User: The target is the PUA-like RNA-binding domain of rRNA small subunit methyltransferase F, from a Candidatus Bathyarchaeota archaeon.

Target sequence: MPNLERYRICSDEEVKRILDFLEEKYGFPKHVFDGYTFLVRGRNSIWIFSGHPSILEMIPYINAAGLRALHLSVKKTLKPTTIFLQVFGKYATKNIVELQSEDEAVTFMGGGSIARKYDVEEGFVIVKFGGDVLGCGFYSNGVLKSKIPKISRIRFEWFKE

Starting 84-residue minibinder: GLVARIFAFFRTYQAILQTIMALPPRDVEAARRKLERLQRLLRRARAINPADFDRLVESVEDEPHRLVVKGEDFPFELRVPPRQ

In silico complex, binder last:
Amino acid sequence: MPNLERYRICSDEEVKRILDFLEEKYGFPKHVFDGYTFLVRGRNSIWIFSGHPSILEMIPYINAAGLRALHLSVKKTLKPTTIFLQVFGKYATKNIVELQSEDEAVTFMGGGSIARKYDVEEGFVIVKFGGDVLGCGFYSNGVLKSKIPKISRIRFEWFKE
Amino acid sequence: GLVARIFAFFRTYQAILQTIMALPPRDVEAARRKLERLQRLLRRARAINPADFDRLVESVEDEPHRLVVKGEDFPFELRVPPRQ
Repeated sequence: MPNLERYRICSDEEVKRILDFLEEKYGFPKHVFDGYTFLVRGRNSIWIFSGHPSILEMIPYINAAGLRALHLSVKKTLKPTTIFLQVFGKYATKNIVELQSEDEAVTFMGGGSIARKYDVEEGFVIVKFGGDVLGCGFYSNGVLKSKIPKISRIRFEWFKE
Repeated sequence: GLVARIFAFFRTYQAILQTIMALPPRDVEAARRKLERLQRLLRRARAINPADFDRLVESVEDEPHRLVVKGEDFPFELRVPPRQ
């Protein structure tokens, strides 16, 4: 199977570890992920796929399936991706930063930092505003940094005119 | 205003992603409703900001999992990358 050179379906034990991490760190109920398949791709990427896993064996030239959910950062910590949080983050209950104004939200969506104390653990956090999950942030020493990938950042000039 | 347009586009984009990643519908009527919802969201995103919609579509086309609005059962996860 050509696509199996790039993918491996997570074992039941690996899925358990992923779900335990997401529950313990961010409060995701495990049942939210019922029916999805977790895949390992490469050395540091965990993907989540909404199709039936047998489809991966039927398509000889597939380069990617689903979306990247987590990756192992350079410091060996699991980081949820912004796109994973934009899809699933509404179910999280822990380590959530609630932004306080539209100005903060636009700053964060554009990749900027916010100097404010939040009642969350230091590290990767889920950033929300007005019921919307904006993406992944990094909180340390009273500074929230945006971890929205450069290509995904909303830019002010895109909406002029 | 400008900020309102930014949030309208962002929310439409999130709804598109969530619709794509929802589990496959169990029957034909549910599949039709999912496709109709996706078509409405794509039209709304294009109406809000045609330039960024075109950039979003190009970004998806560079990734093997593209937006597909043709009623295929697994449009996002099943696309073979274009050879062109």

Where does it sit?

Model: Its first helix runs from target Phe159 past Met109 and Asp132 to Val87 and Tyr36, while its third helix meets Trp158. All structures and outcomes here are computed, so any statement about binding is a prediction from a model, not a measurement.

User: What does Phe74Leu do? This residue in the binder's third strand has no lasting contact with the target.

Model: The modelled interface holds level, so the start remains the working design. The binder repositions, but leucine also stays clear of the target.

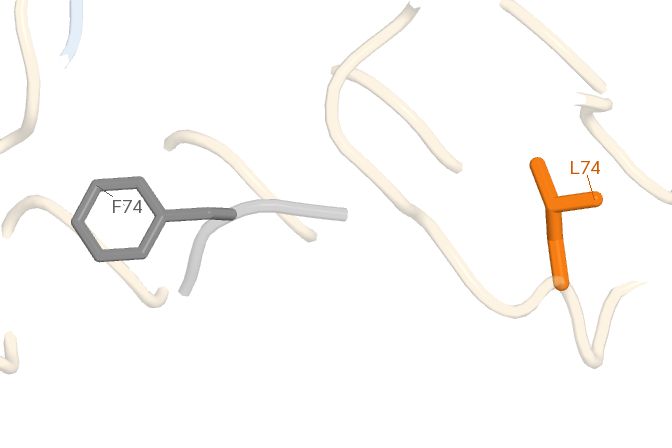
Phe74Leu, with the old side chain gray and the new one orange; target residues, blue in close-ups, are too distant to appear. Dashes in these pictures mark polar contacts in a single prediction; the description keeps to bonds found in a majority of the models.

User: And Leu17Met, where the first helix rests against target Ile83?

Model: No change is expected, and it is not kept. Methionine, similarly hydrophobic, still meets Ile83. The binder moves and its Arg55 gains hydrogen bonds to the target backbone, without evident benefit.

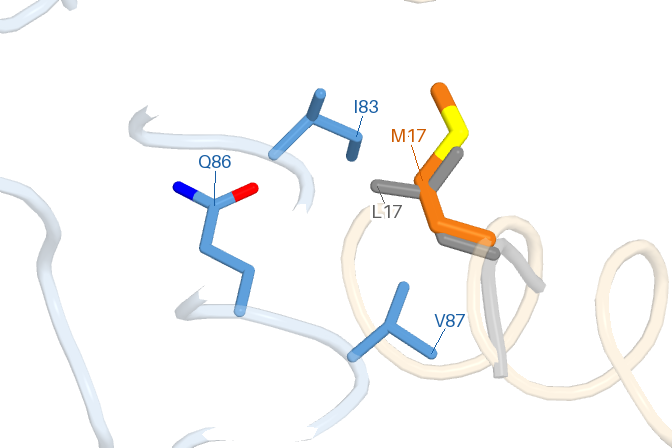
Leu17Met with target Ile83, Gln86 and Val87.

User: What about Asp52Leu + Phe76His? Asp52, in the third helix, lies against target Trp158; Phe76, in the third strand, grazes Gly66.

Model: The pair is expected to help and becomes the working design. In an adjusted pose, Leu52 meets both Trp158 and Phe159, while His76 finds no stable partner. Leucine plausibly suits that aromatic patch better than a carboxylate, though neither mutation is tested alone.

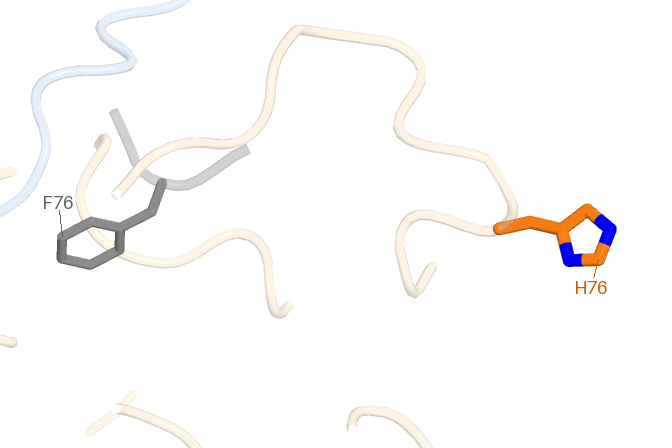
Phe76His, with no target residue near enough to draw.

User: Take Arg11Tyr + Gln18Ser, in the first helix. Arg11 forms a salt bridge with target Asp132; Gln18 touches Val87 and hydrogen-bonds to Gln86's backbone.

Model: The modelled interface deteriorates sharply, so both are dropped. The binder cannot be placed reliably. Losing the charge pair, the glutamine's reach, or both could be responsible.

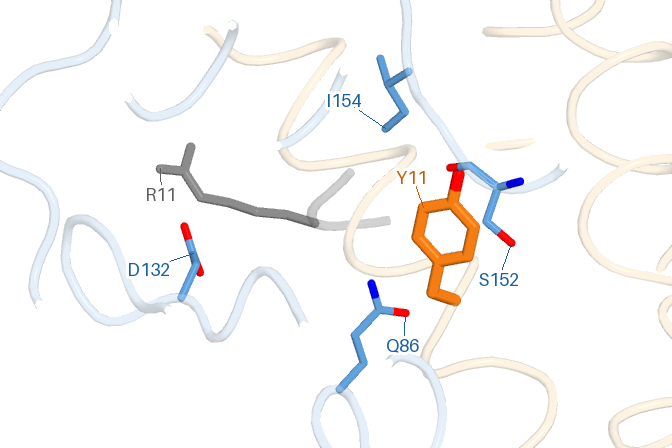
Arg11Tyr laid onto the earlier pose, with target Gln86, Asp132, Ser152 and Ile154.

User: How about Phe9Tyr + Phe10Met on that helix? Phe9 touches target Phe159, and Phe10 sits among Met109, Val133, Leu134 and Ile154.

Model: The prediction is essentially unchanged, and the working design stands. Tyr9 retains Phe159, while Met10 meets Asp132 and Leu134 as the binder resettles. The patch seems to tolerate a flexible hydrophobic side chain.

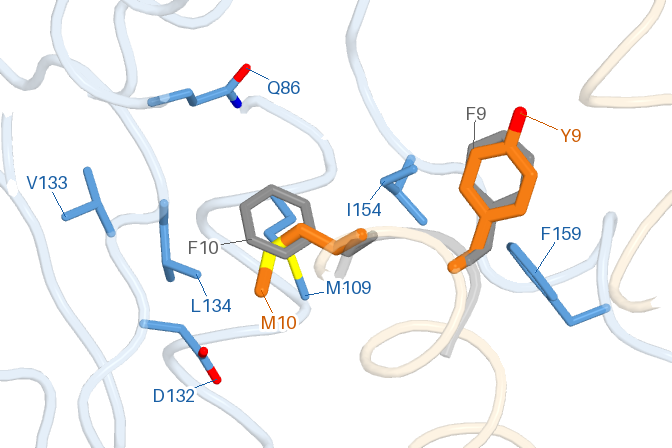
Phe9Tyr + Phe10Met with target residues including Met109, Asp132, Leu134 and Phe159.

User: And Arg11Gln alone, at the salt bridge to target Asp132?

Model: It is expected to hurt badly and is discarded. Again, no trustworthy placement emerges. Glutamine is polar but shorter and neutral, suggesting that arginine's charge and reach help anchor the helix.

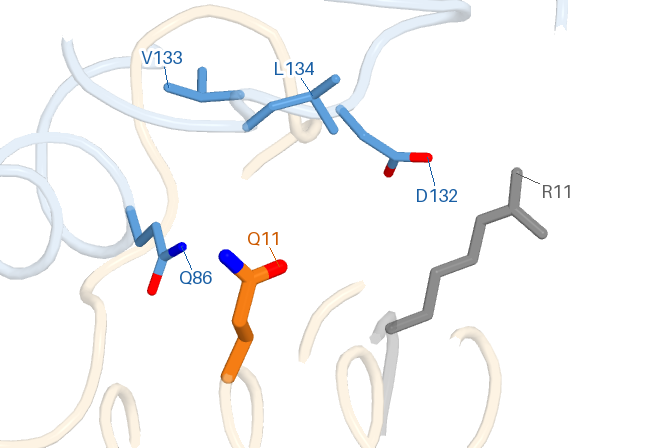
Arg11Gln laid onto the earlier pose, with target Gln86, Asp132, Val133 and Leu134.

User: What of Val28Glu, in the second helix, where valine makes no regular target contact?

Model: The modelled interface improves, and this design takes over. Glu28 also stays off the target, but the binder shifts: its Met21 reaches target Ala65 and its Asp73 forms a salt bridge with Arg68. The contacts do not explain how glutamate brings this about.

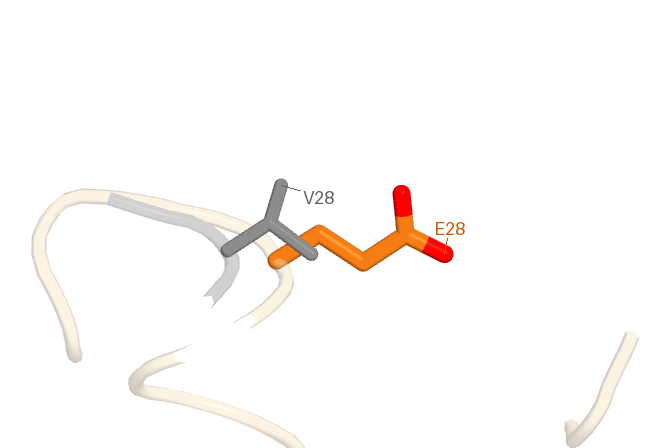
Val28Glu, with no target residue in drawing range.

User: Consider Arg55Trp + Arg66Leu. The binder's Arg55 leans on target Trp158; its Arg66, in the second strand, has no consistent partner.

Model: Together they are expected to hurt, so neither stays. Trp55 meets target Ile151, Arg155 and Trp158, and Leu66 skims the surface around Trp47. However, binder Phe10 and Leu52 lose target Ile154. The bulky ring may displace its neighbours, but either mutation could contribute.

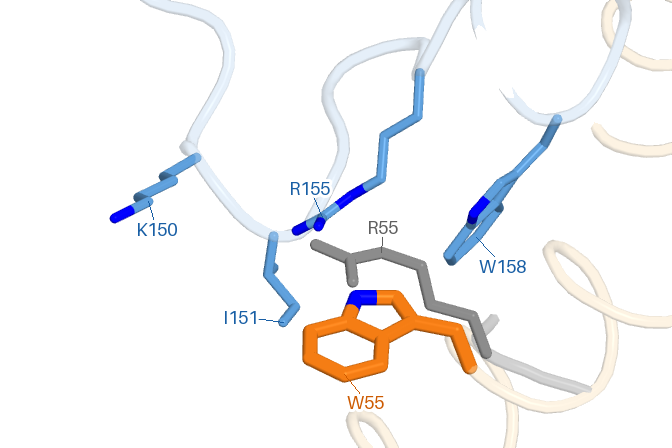
Arg55Trp with target Lys150, Ile151, Arg155 and Trp158.

User: And Arg11Met + Pro24Arg? Arg11 pairs with target Asp132, while the loop residue Pro24 touches Ser50, Gly51 and Ile55.

Model: The modelled interface deteriorates, and the pair is set aside. Met11 only brushes Asp132, and Arg24 meets target Asn63 instead of proline's partners. The missing salt bridge is a likely cause, given Arg11Gln, though Arg24 may share responsibility.

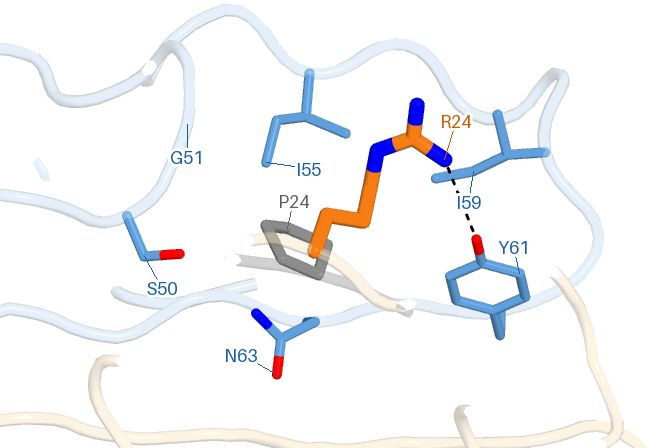
Pro24Arg with target residues including Ser50, Ile55, Tyr61 and Asn63.

User: What if that proline, against target Ser50, Gly51 and Ile55, changes alone, as Pro24Leu?

Model: The expected effect is neutral, so proline stays. Leucine keeps Ile55 and trades the others for Asn63, suggesting that proline's rigid ring is not essential.

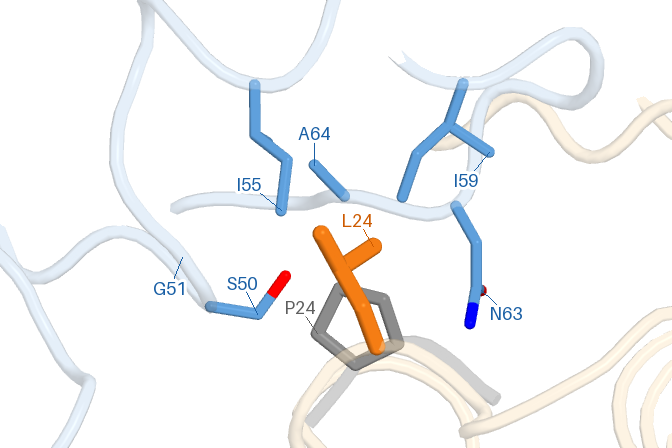
Pro24Leu with target residues including Ser50, Ile55 and Asn63.

User: How does Leu17Ala + Leu56Lys fare? Leu17 contacts target Ile83; Leu56, in the third helix, grazes Ile151 and Ser152.

Model: The modelled interface neither improves nor deteriorates appreciably, and neither is adopted. Ala17 hardly reaches Ile83 or Val87, while Lys56 hydrogen-bonds to Ser152's backbone. The binder's Asp73 loses its salt bridge, so gains and losses may cancel.

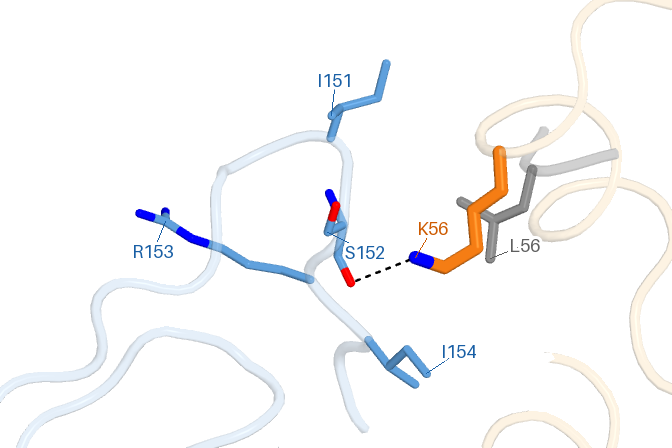
Leu56Lys with target Ile151, Ser152, Arg153 and Ile154.

User: And Pro75Val, where the third strand rests on target Trp47?

Model: This is expected to help greatly and gives a new working design. Val75 nestles against target Pro2, Phe49 and Gly66, forming a backbone-to-backbone hydrogen bond with Gly66. Proline lacks an amide hydrogen to donate; valine supplies one and favors strand geometry, which probably lets it pair with the target's strand.

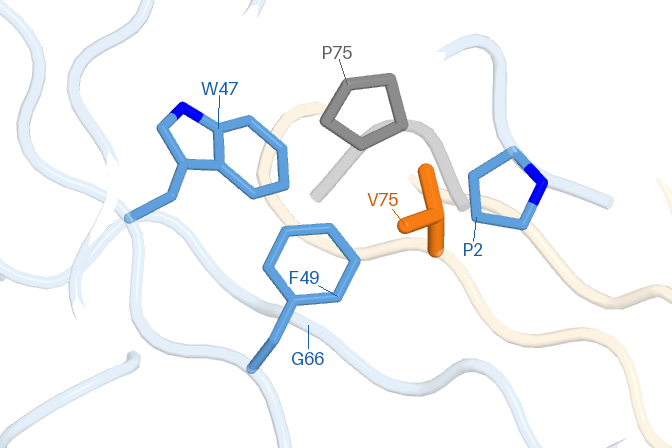
Pro75Val with target Pro2, Trp47, Phe49 and Gly66.

User: What about Gln14Asn + Arg55Ala? Gln14, in the first helix, hydrogen-bonds to target Gln86. Arg55 now bonds to the backbone of Lys150 and Ile151 and touches Trp158.

Model: The prediction scarcely moves, and both are left behind. Asn14 preserves the bond to Gln86, whereas Ala55 just grazes Ile151. Arginine's bonds therefore look dispensable, at least in this combination.

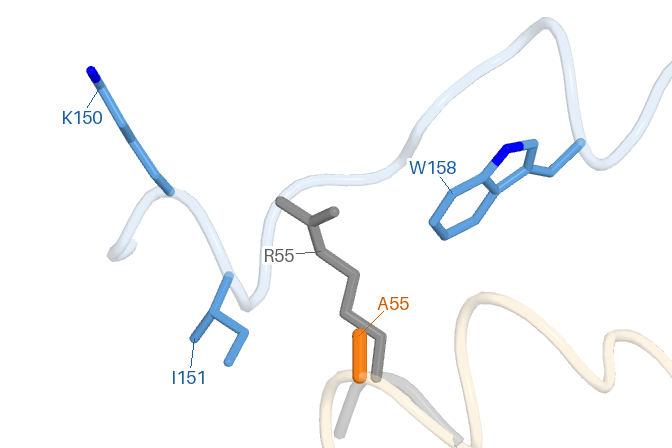
Arg55Ala with target Lys150, Ile151 and Trp158.

User: Then Ala22Thr + Leu78Lys? The backbone of loop residue Ala22 bonds to target Ser50, and Leu78, in the third strand, lies against Asn63.

Model: The modelled interface deteriorates severely, so the working design is retained. Thr22 loses the bond and only brushes target Tyr36 and Ser50; Lys78 makes a glancing contact with Ile62. Branching may crowd the loop, or the charge may unsettle the strand, but the effects cannot be separated.

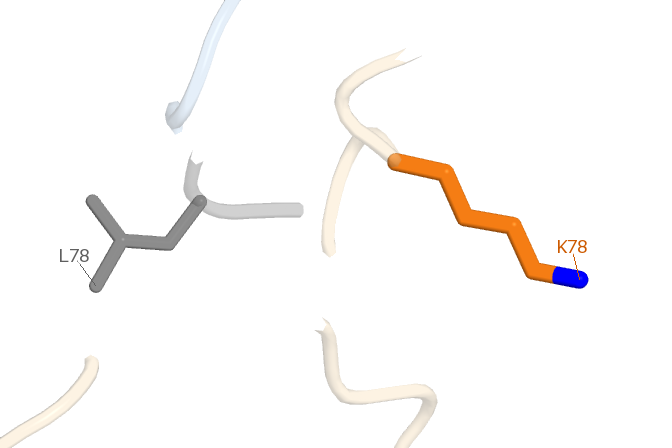
Leu78Lys, with no target residue close enough to show.

User: And Met21Tyr + Asp27Trp? Met21, ending the first helix, sits among target Ile48, Ala65, Gly66, Leu67 and Val87, its backbone bonded to Tyr36. Loop residue Asp27 grazes Tyr61.

Model: They are expected to hurt heavily and are not carried forward. Tyr21 keeps most partners and bonds to Gly66's backbone but loses Ile48, while Trp27 still only skims Tyr61. Nearby binder residues Ile20 and Pro24 lose target contacts too. A rigid ring may fit this pocket poorly, though tryptophan's role is unresolved.

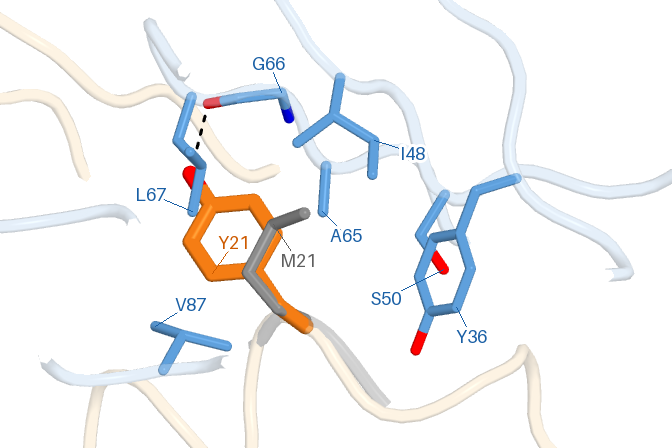
Met21Tyr with target residues including Tyr36, Ile48, Gly66, Leu67 and Val87.

User: Which design is best overall, and what does this target want?

Model: The best carries Val28Glu + Asp52Leu + Pro75Val + Phe76His. Its interface is confidently modelled and predicted to be far better than the start's.

Final sequence: GLVARIFAFFRTYQAILQTIMALPPRDEEAARRKLERLQRLLRRARAINPALFDRLVESVEDEPHRLVVKGEDFVHELRVPPRQ

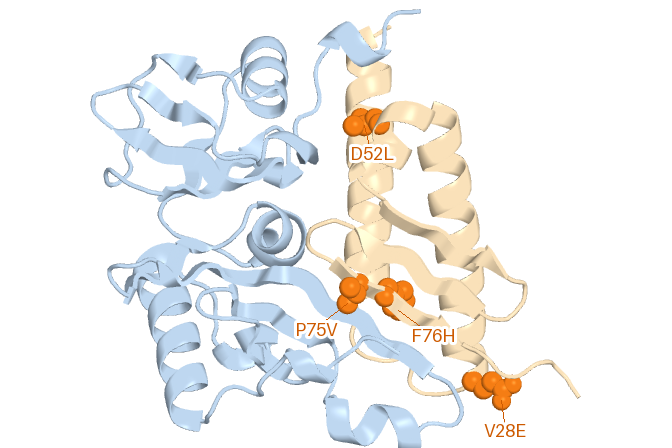
The final complex, target pale blue and binder pale orange, with side chains that differ from the start as orange spheres.

The predictions favor arginine at binder position 11, facing target Asp132, and a strand-friendly residue with a free backbone NH at 75, facing Gly66. In the final model, that strand pairs with the target's backbone from Arg68 to Ile62.

They also favor hydrophobic side chains at binder positions 6, 7 and 10 around target Met109, and probably leucine at 52 against Trp158 and Phe159 and flexible methionine at 21 against Ile48. Glutamate at 28 is favored for unclear reasons, while positions 14, 17 and 24 appear more forgiving.

Avoid neutral replacements at 11 and proline at 75. Aromatic rings at 21, 27 or 55, threonine at 22 and lysine at 78 also deserve caution, although that evidence comes only from paired mutations.